A nanobody against a Chloroflexota N-acetyltransferase domain-containing protein

Target sequence: MSTITVRPAAVTDLPALQALDRTDTTEFVWQFSLANDESHLGASFERVRLPRPARLLPMHSLSQLADDAALRALFILAELDEKPCGYLVLGRVHGSMAGLVSDLAVDRSLRRQGIGSALLSAARDWSAKAGIERMLVETHPKNDPAICFCRRNGLAFSGLLDQHYPGLNTALFFGVNLR

Starting nanobody, numbered sequentially along the chain: QVQLQESGGGLVQAGGSLRLSCAASERDLNVFLNGWFRQGPGKEREFAAAIGTSDGITYYADSVKGRFTISRDNDKNTVYLQMNSLKPDDTAVYYCAASHYRIVGSRIKERWFDYWGQGTQVTVSS

In silico complex, binder last:
């Protein structure tokens, strides 16, 4: 029987985390529409199927994790049968009682075994103990697998920041109240 | 650095009960598991019980299931081991321990524990 453990990550873990396959594929994306006129303000996302599956590439370099470790509220690593297989990074949101999961990855070959859920559950538990009142996960509208993951784990659509990413792409936020 | 202090050990007659306490000197938000281990005369130290600090999920060695109950008071940062129906074979030094590991599974390994108490003696007489 396989055992999943979650623990604090250390600098000595970085080589194993750098070796993870953080890529994915998607058959769907979420199209953003903004209503911003005299009488209406609104935003919506519509899930649409792509003509062919698209590849999703990781957005973040792992080398920066060691340099920024003192700035992060939480950096945790998951192991499957004592072998590193995923990680999660959470920071506090300035001026807010919210915590933000800015990165969450599971090795592509080891997905669908509860590793991502174990990482998120550990982050949720830590956040509640730390006095964080709301946990948020940031994701990209192209990342349908991450959106589905958030929803399966009880997180609900919580907001957006238009023009957040380079190229003026919108960020999506999913959240859960911890109180 | 977290320091753990056991208390509540002593001499008790077979069939009796004893409650061990383990107080932590400070709160470590990265501790996900508290546990109790024991070392009997001439034996290797063995797992007895553990509890998750947030989820409250408990784990027991087969030798103590149904007789021992582990619990935690989050406000006091204290872990308890209620030991009932004690037997002479329960005679041991009992160590409390704390781990940075959060477990999804059924096995507890001693090497996962980062902080250890000094131990408290429990002696069960016939």
């Amino acid at each position: 029987m396989s055992t999943i453990t979650v623990r604090p990550a250390a600098v000595t873990d970085l080589p194993a985390l750098q070796a993870l396959d953080r890529t994915d594929t998607t058959e769907f994306v979420w199209q953003f529409s903004l209503a911003n006129d005299e009488s209406h303000l609104g935003a919506s996302f519509e899930r649409v199927r792509l003509p062919r599956p698209a590849r999703l590439l990781p957005m973040h370099s792992l080398s920066q994790l060691a340099d920024d470790a003192a700035l992060r509220a939480l950096f945790i690593l998951a192991e499957l049968d004592e072998k590193p297989c995923g990680y999660l990074v959470l920071g506090r949101v300035h001026g807010s009682m919210a915590g933000l999961v800015s990165d969450l990855a599971v090795d592509r070959s080891l997905r669908r075994q509860g590793i991502g859920s174990a990482l998120l559950s550990a982050a949720r538990d830590w956040s509640a103990k730390a006095g964080i009142e709301r946990m948020l996960v940031e994701t990209h509208p192209k990342n349908d697998p991450a959106i589905c993951f958030c929803r399966r784990n009880g997180l609900a659509f919580s907001g957006l920041l238009d023009q957040h990413y380079p190229g003026l792409n919108t960020a999506l936020f999913f959240g859960v109240n911890l109180r | 650095q977290v320091q753990l202090q056991e208390s509540g050990g002593g001499l008790v007659q077979a069939g009796g009960s004893l409650r061990l306490s383990c107080a932590a000197s400070e709160r470590d938000l990265n501790v996900f598991l508290n546990g109790w281990f024991r070392q009997g005369p001439g034996k290797e130290r063995e797992f007895a019980a553990a509890i998750g600090t947030s989820d409250g999920i408990t784990y027991y060695a087969d030798s103590v299931k149904g007789r021992f109950t582990i619990s935690r008071d989050n406000d006091k940062n204290t872990v308890y081991l209620q030991m009932n129906s004690l037997k002479p074979d329960d005679t041991a030094v009992y160590y409390c321990a704390a781990s940075h590991y959060r477990i999804v599974g059924s096995r507890i390994k001693e090497r996962w524990f980062d902080y250890w108490g000094q131990g408290t003696q429990v002696t069960v007489s016939s």

The site on the target comprised a strand from I4 to P8, nearby T3, E79 and E82, and a helical face from A118 to A130. All structures and changes in binding here were predicted, not measured. Each candidate was built on and compared with the template, the best design so far. Initially that was the starting nanobody, which could not be reliably placed on the target.

N30S, in CDR1, was a predicted regression from the template. Neither the amide nor the smaller hydroxyl gave a trustworthy complex, so contacts could not explain the loss.

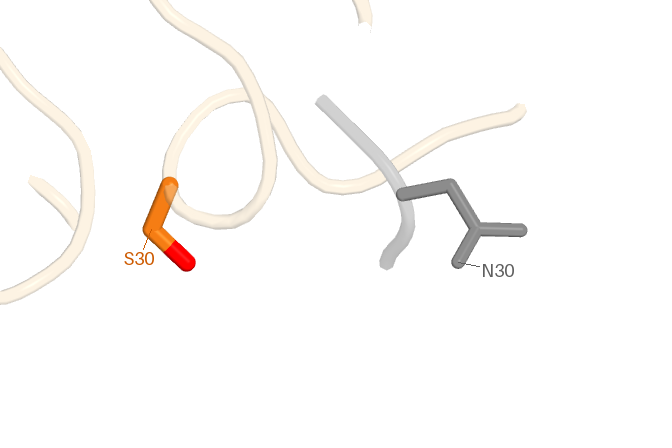
N30S, with the old binder overlaid on the new pose and no target residue near enough to draw; close-ups show old side chains gray, new ones orange and target residues blue. Throughout, dashed lines are the polar contacts of just the one model drawn; the discussion ignores those that don't recur across predictions.

H100W, in CDR3, probably impaired binding. The larger ring left the nanobody's placement as uncertain as before, and the histidine stayed.

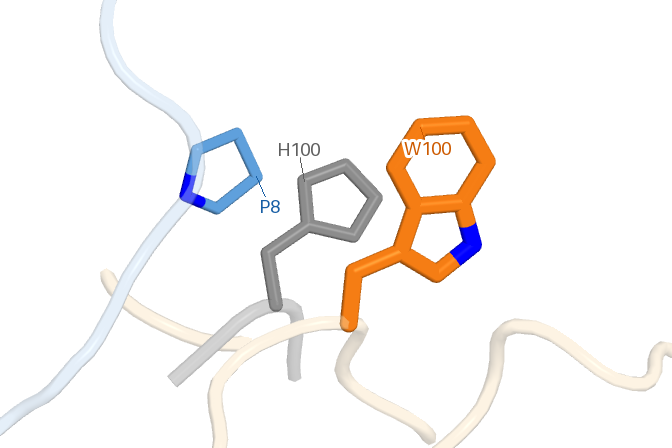
H100W with target P8.

Introduced into CDR3, G105I loosened predicted binding. Isoleucine restricts a backbone that glycine leaves flexible, but without a dependable structure that was only a possible cause.

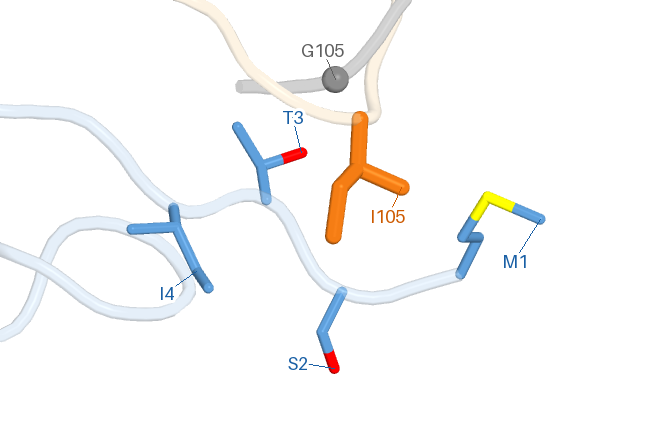
G105I with target M1, S2, T3 and I4.

For R102Y, also in CDR3, the computed affinity rose sharply, and this became the template. A well-defined complex now emerged, with Y102 making a backbone-to-backbone hydrogen bond to target V6 and resting against V6, S121 and A122. This largely nonpolar patch between strand and helix presumably suited a ring better than a charged arginine.

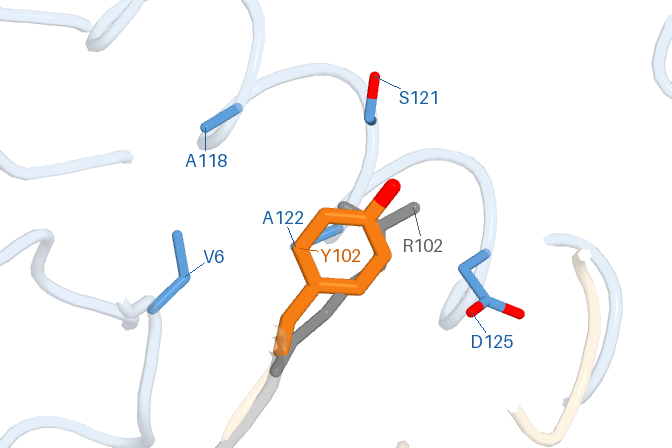
R102Y with target V6, A118, S121, A122 and D125.

In a word, the prediction for R107N was neutral. This CDR3 arginine had no persistent contact, and asparagine only grazed target T3, so little was at stake. The template stood.

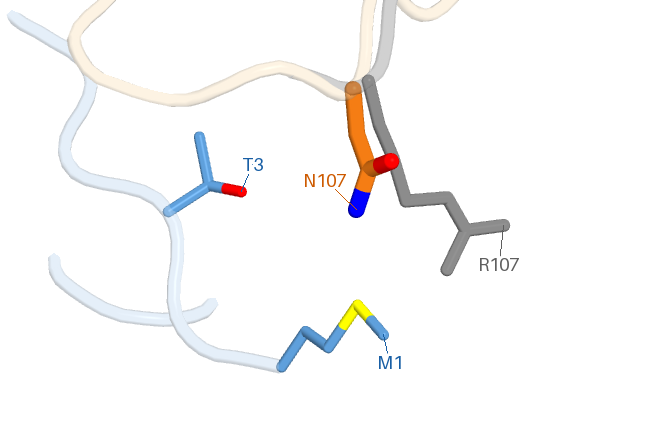
R107N with target M1 and T3.

Against the template, Y101R was predicted to bind better, and it was carried forward. The tyrosine had lain against target T5 and R7. Arginine still leaned on R7, but added a hydrogen bond to T5 and a salt bridge to E79, which apparently outweighed having two positive charges close together.

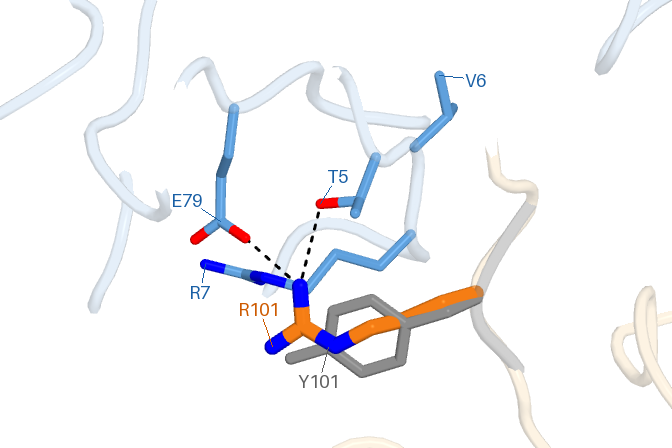
Y101R with target T5, V6, R7 and E79.

Y102F left predicted binding essentially unchanged and was not adopted. Phenylalanine kept the backbone bond to target V6 and the contacts with S121 and A122, though it no longer nestled against V6. Elsewhere, binder D55 lost its close approach to the like-charged target D125. The tyrosine hydroxyl seemed dispensable.

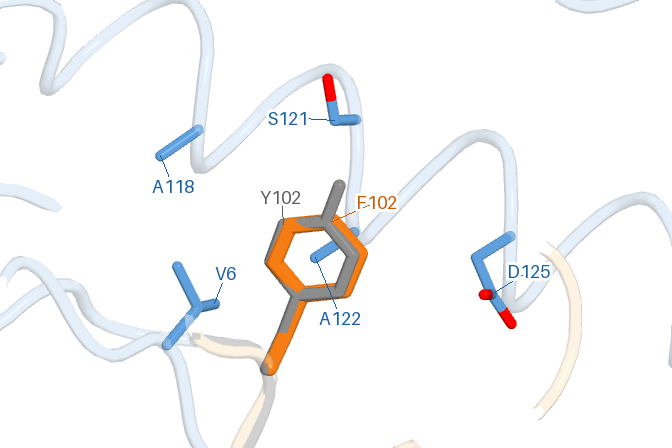
Y102F with target V6, A118, S121, A122 and D125.

V104S, in CDR3, probably damaged binding severely. The backbone hydrogen bond to target I4 survived, but serine touched I4 where valine had reached A118 on the helix. I took this to mean that pairing with the strand was insufficient without a hydrophobic side chain against the helix.

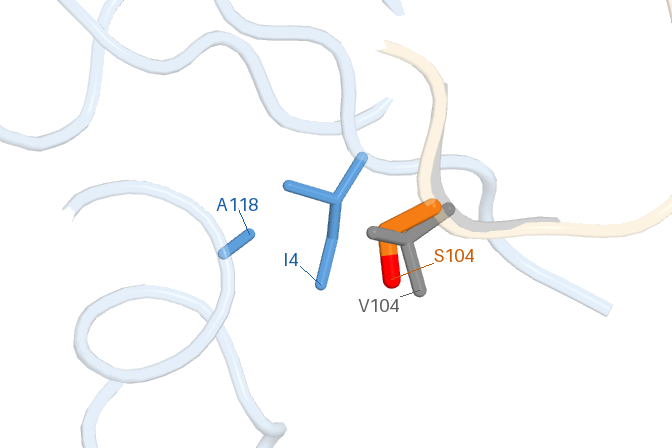
V104S with target I4 and A118.

Built into CDR3 together, I103Q/R111Y greatly weakened predicted binding. I103 had rested on target T5, and R111 had formed a salt bridge with E82; after the change, no reliable arrangement remained. The pair alone could not show which mutation was responsible.

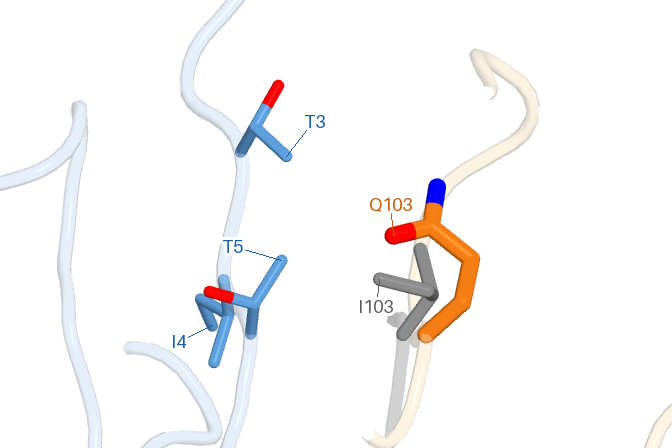
I103Q with target T3, I4 and T5.

With R111G, the expected affinity held about level, so the template stayed. The salt bridge to target E82 disappeared, but binder K109 settled against that glutamate, and D55 again lost its unfavorable proximity to target D125. R111 therefore looked expendable. That cast suspicion on I103Q in the preceding pair, although a bulky tyrosine at 111 might have done harm that glycine did not.

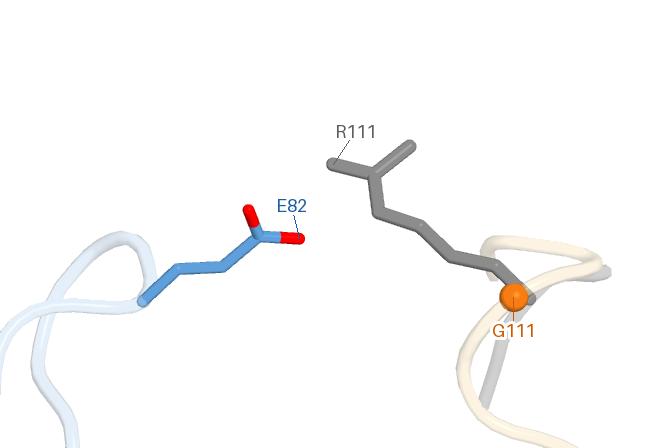
R111G with target E82.

The computed verdict on F32L, in CDR1, was much worse. Phenylalanine had lain against A122, D125 and W126 on the target helix, and with leucine the complex became uncertain. Hydrophobicity alone seemed inadequate here; the broad, flat ring probably mattered.

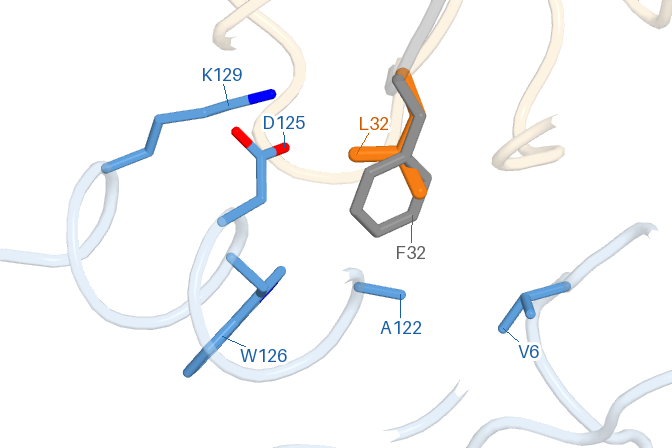
F32L with target V6, A122, D125, W126 and K129.

Compared with the template, H100Y/Y102P was predicted to bind far more weakly. H100 had touched target P8, while Y102 had bonded to V6 and occupied the patch beside it. The double mutant could not be placed with confidence. Proline lacks the backbone NH used in strand pairing, making it a plausible culprit, but H100Y was not tested separately.

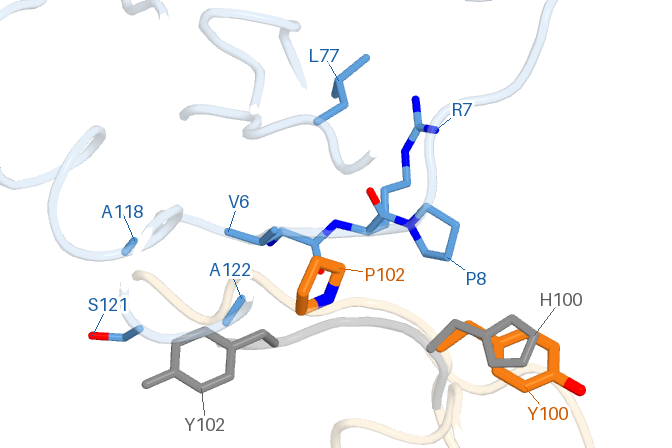
H100Y/Y102P overlaid on the earlier design's pose, with target V6, R7, P8, S121 and A122.

S54G/R101V was a large predicted step backward. S54, in CDR2, had contacted target D125, and R101 had engaged T5, R7 and E79; the variant had no convincing binding mode. Valine could supply neither arginine's side-chain hydrogen bond nor its salt bridge, though this candidate could not separate that loss from the glycine's effect.

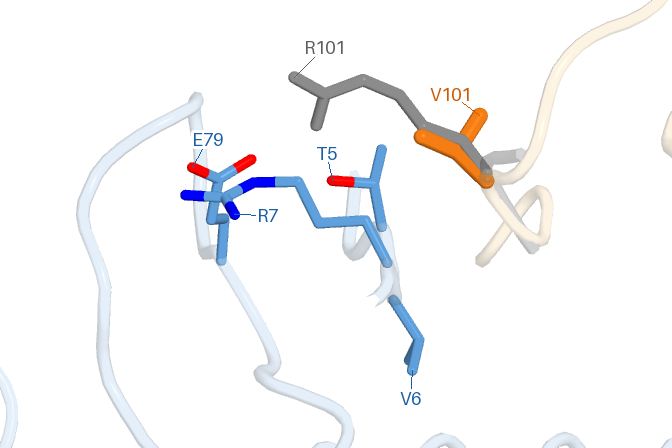
R101V overlaid on the earlier design's pose, with target T5, V6, R7 and E79.

Y102L/K109L probably made little difference to binding and was set aside. Leucine at 102 reproduced tyrosine's backbone bond and its contacts with target V6, S121 and A122, suggesting that a ring was optional. Leucine at 109 gave up the salt bridge to E82. Meanwhile, binder T53 switched its hydrogen bond from target K129 to D125, R101 lost its bond to T5, and D55 no longer crowded D125, so gains and losses may have cancelled.

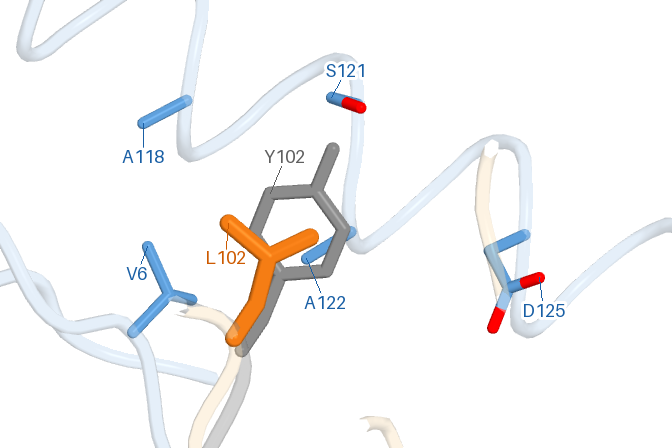
Y102L with target V6, A118, S121, A122 and D125.

Added to the template, S54G/S106N tightened predicted binding, and both mutations were retained. Glycine only brushed target D125, where serine had sat more firmly, and position 106 in CDR3 made no lasting contact either way. The contacts did not explain the gain, and neither mutation could be credited alone. Still, glycine's acceptability here pointed toward R101V as the earlier problem.

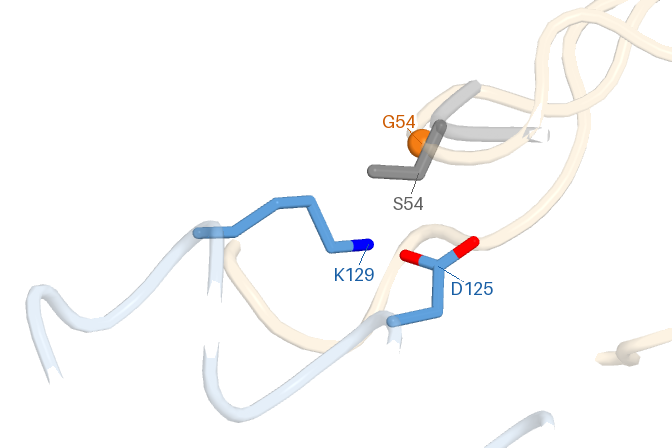
S54G with target D125 and K129.

For G54R, the modelled affinity declined. Arginine made more contact than glycine, lying against target D125 and A128, but formed no salt bridge with the aspartate. Perhaps this CDR2 position was better served by a small residue; the added contact brought no benefit.

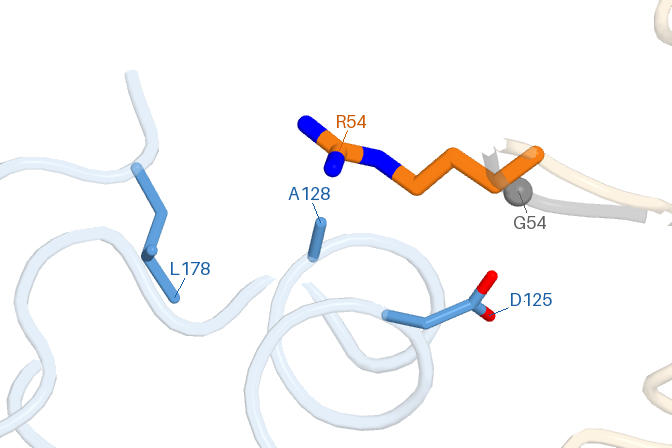
G54R with target D125, A128 and L178.

R101Y, a return to the starting residue, came out far worse in the prediction. The nanobody shifted, and tyrosine lay against target P8 and F75, abandoning arginine's contacts with T5, R7 and E79. This supported the idea that arginine helped hold CDR3 in position along the strand.

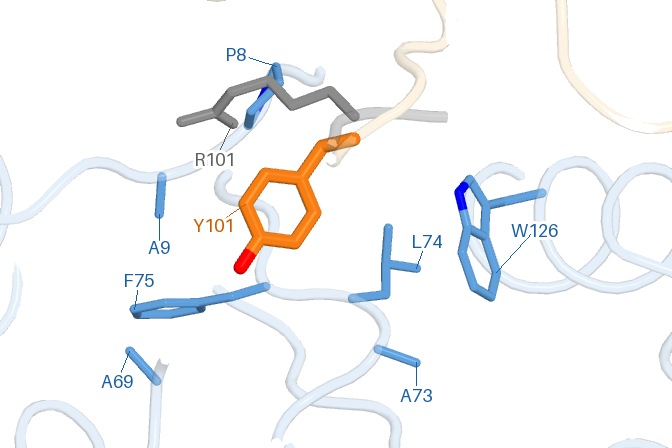
R101Y, with the old binder overlaid on the new pose, and target P8, L74, F75 and W126.

Relative to the template, L29N in CDR1 was expected to bind about equally well and was not kept. Asparagine lost leucine's contact with target A130 but still touched W126 and K129 and preserved the backbone hydrogen bond to K129. That bond needs no particular side chain, which may explain the tolerance.

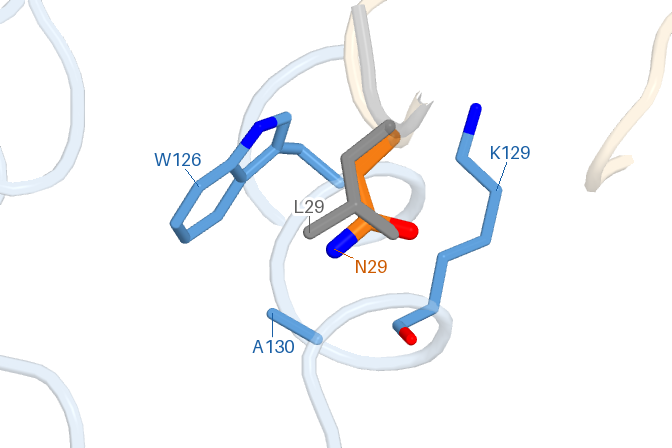
L29N with target W126, K129 and A130.

The best design overall was S54G/Y101R/R102Y/S106N, with a confidently modelled interface and far better predicted binding than the start.

Its sequence was: QVQLQESGGGLVQAGGSLRLSCAASERDLNVFLNGWFRQGPGKEREFAAAIGTGDGITYYADSVKGRFTISRDNDKNTVYLQMNSLKPDDTAVYYCAASHRYIVGNRIKERWFDYWGQGTQVTVSS

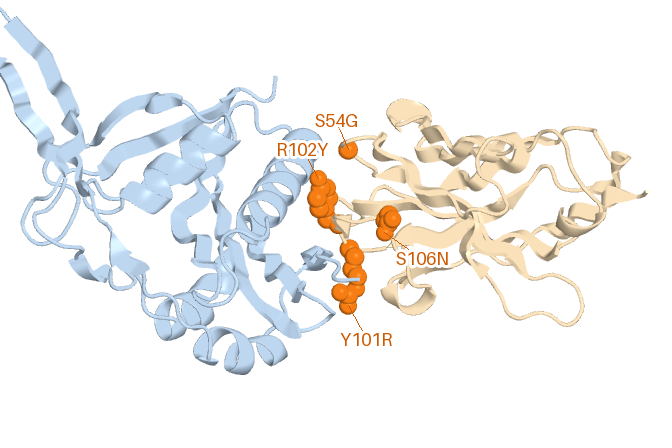
The final complex, with the target pale blue, the binder pale orange and side chains that differ from the start as orange spheres.

The predictions favored a binder whose CDR3 paired with the target's strand, through backbone bonds from 102 to V6 and from 104 to I4, while laying hydrophobic side chains against the helix. Position 102 accepted tyrosine, phenylalanine or, in a double mutant, leucine; 104 preferred valine to serine beside A118. Arginine suited 101, within reach of target E79, and phenylalanine suited 32, against A122, D125 and W126. Binder H100 on target P8 and I103 on T5 seemed worth keeping, on less direct evidence, as did a small residue at 54.

Binder positions 29 and 107 tolerated substitution, and either salt bridge to target E82, from K109 or R111, could apparently be spared while the other residue remained. The predictions argued against arginine at 102 or 54, tyrosine at 101, serine at 104 and leucine at 32, and, from paired mutations only, against proline at 102, valine at 101 and glutamine at 103.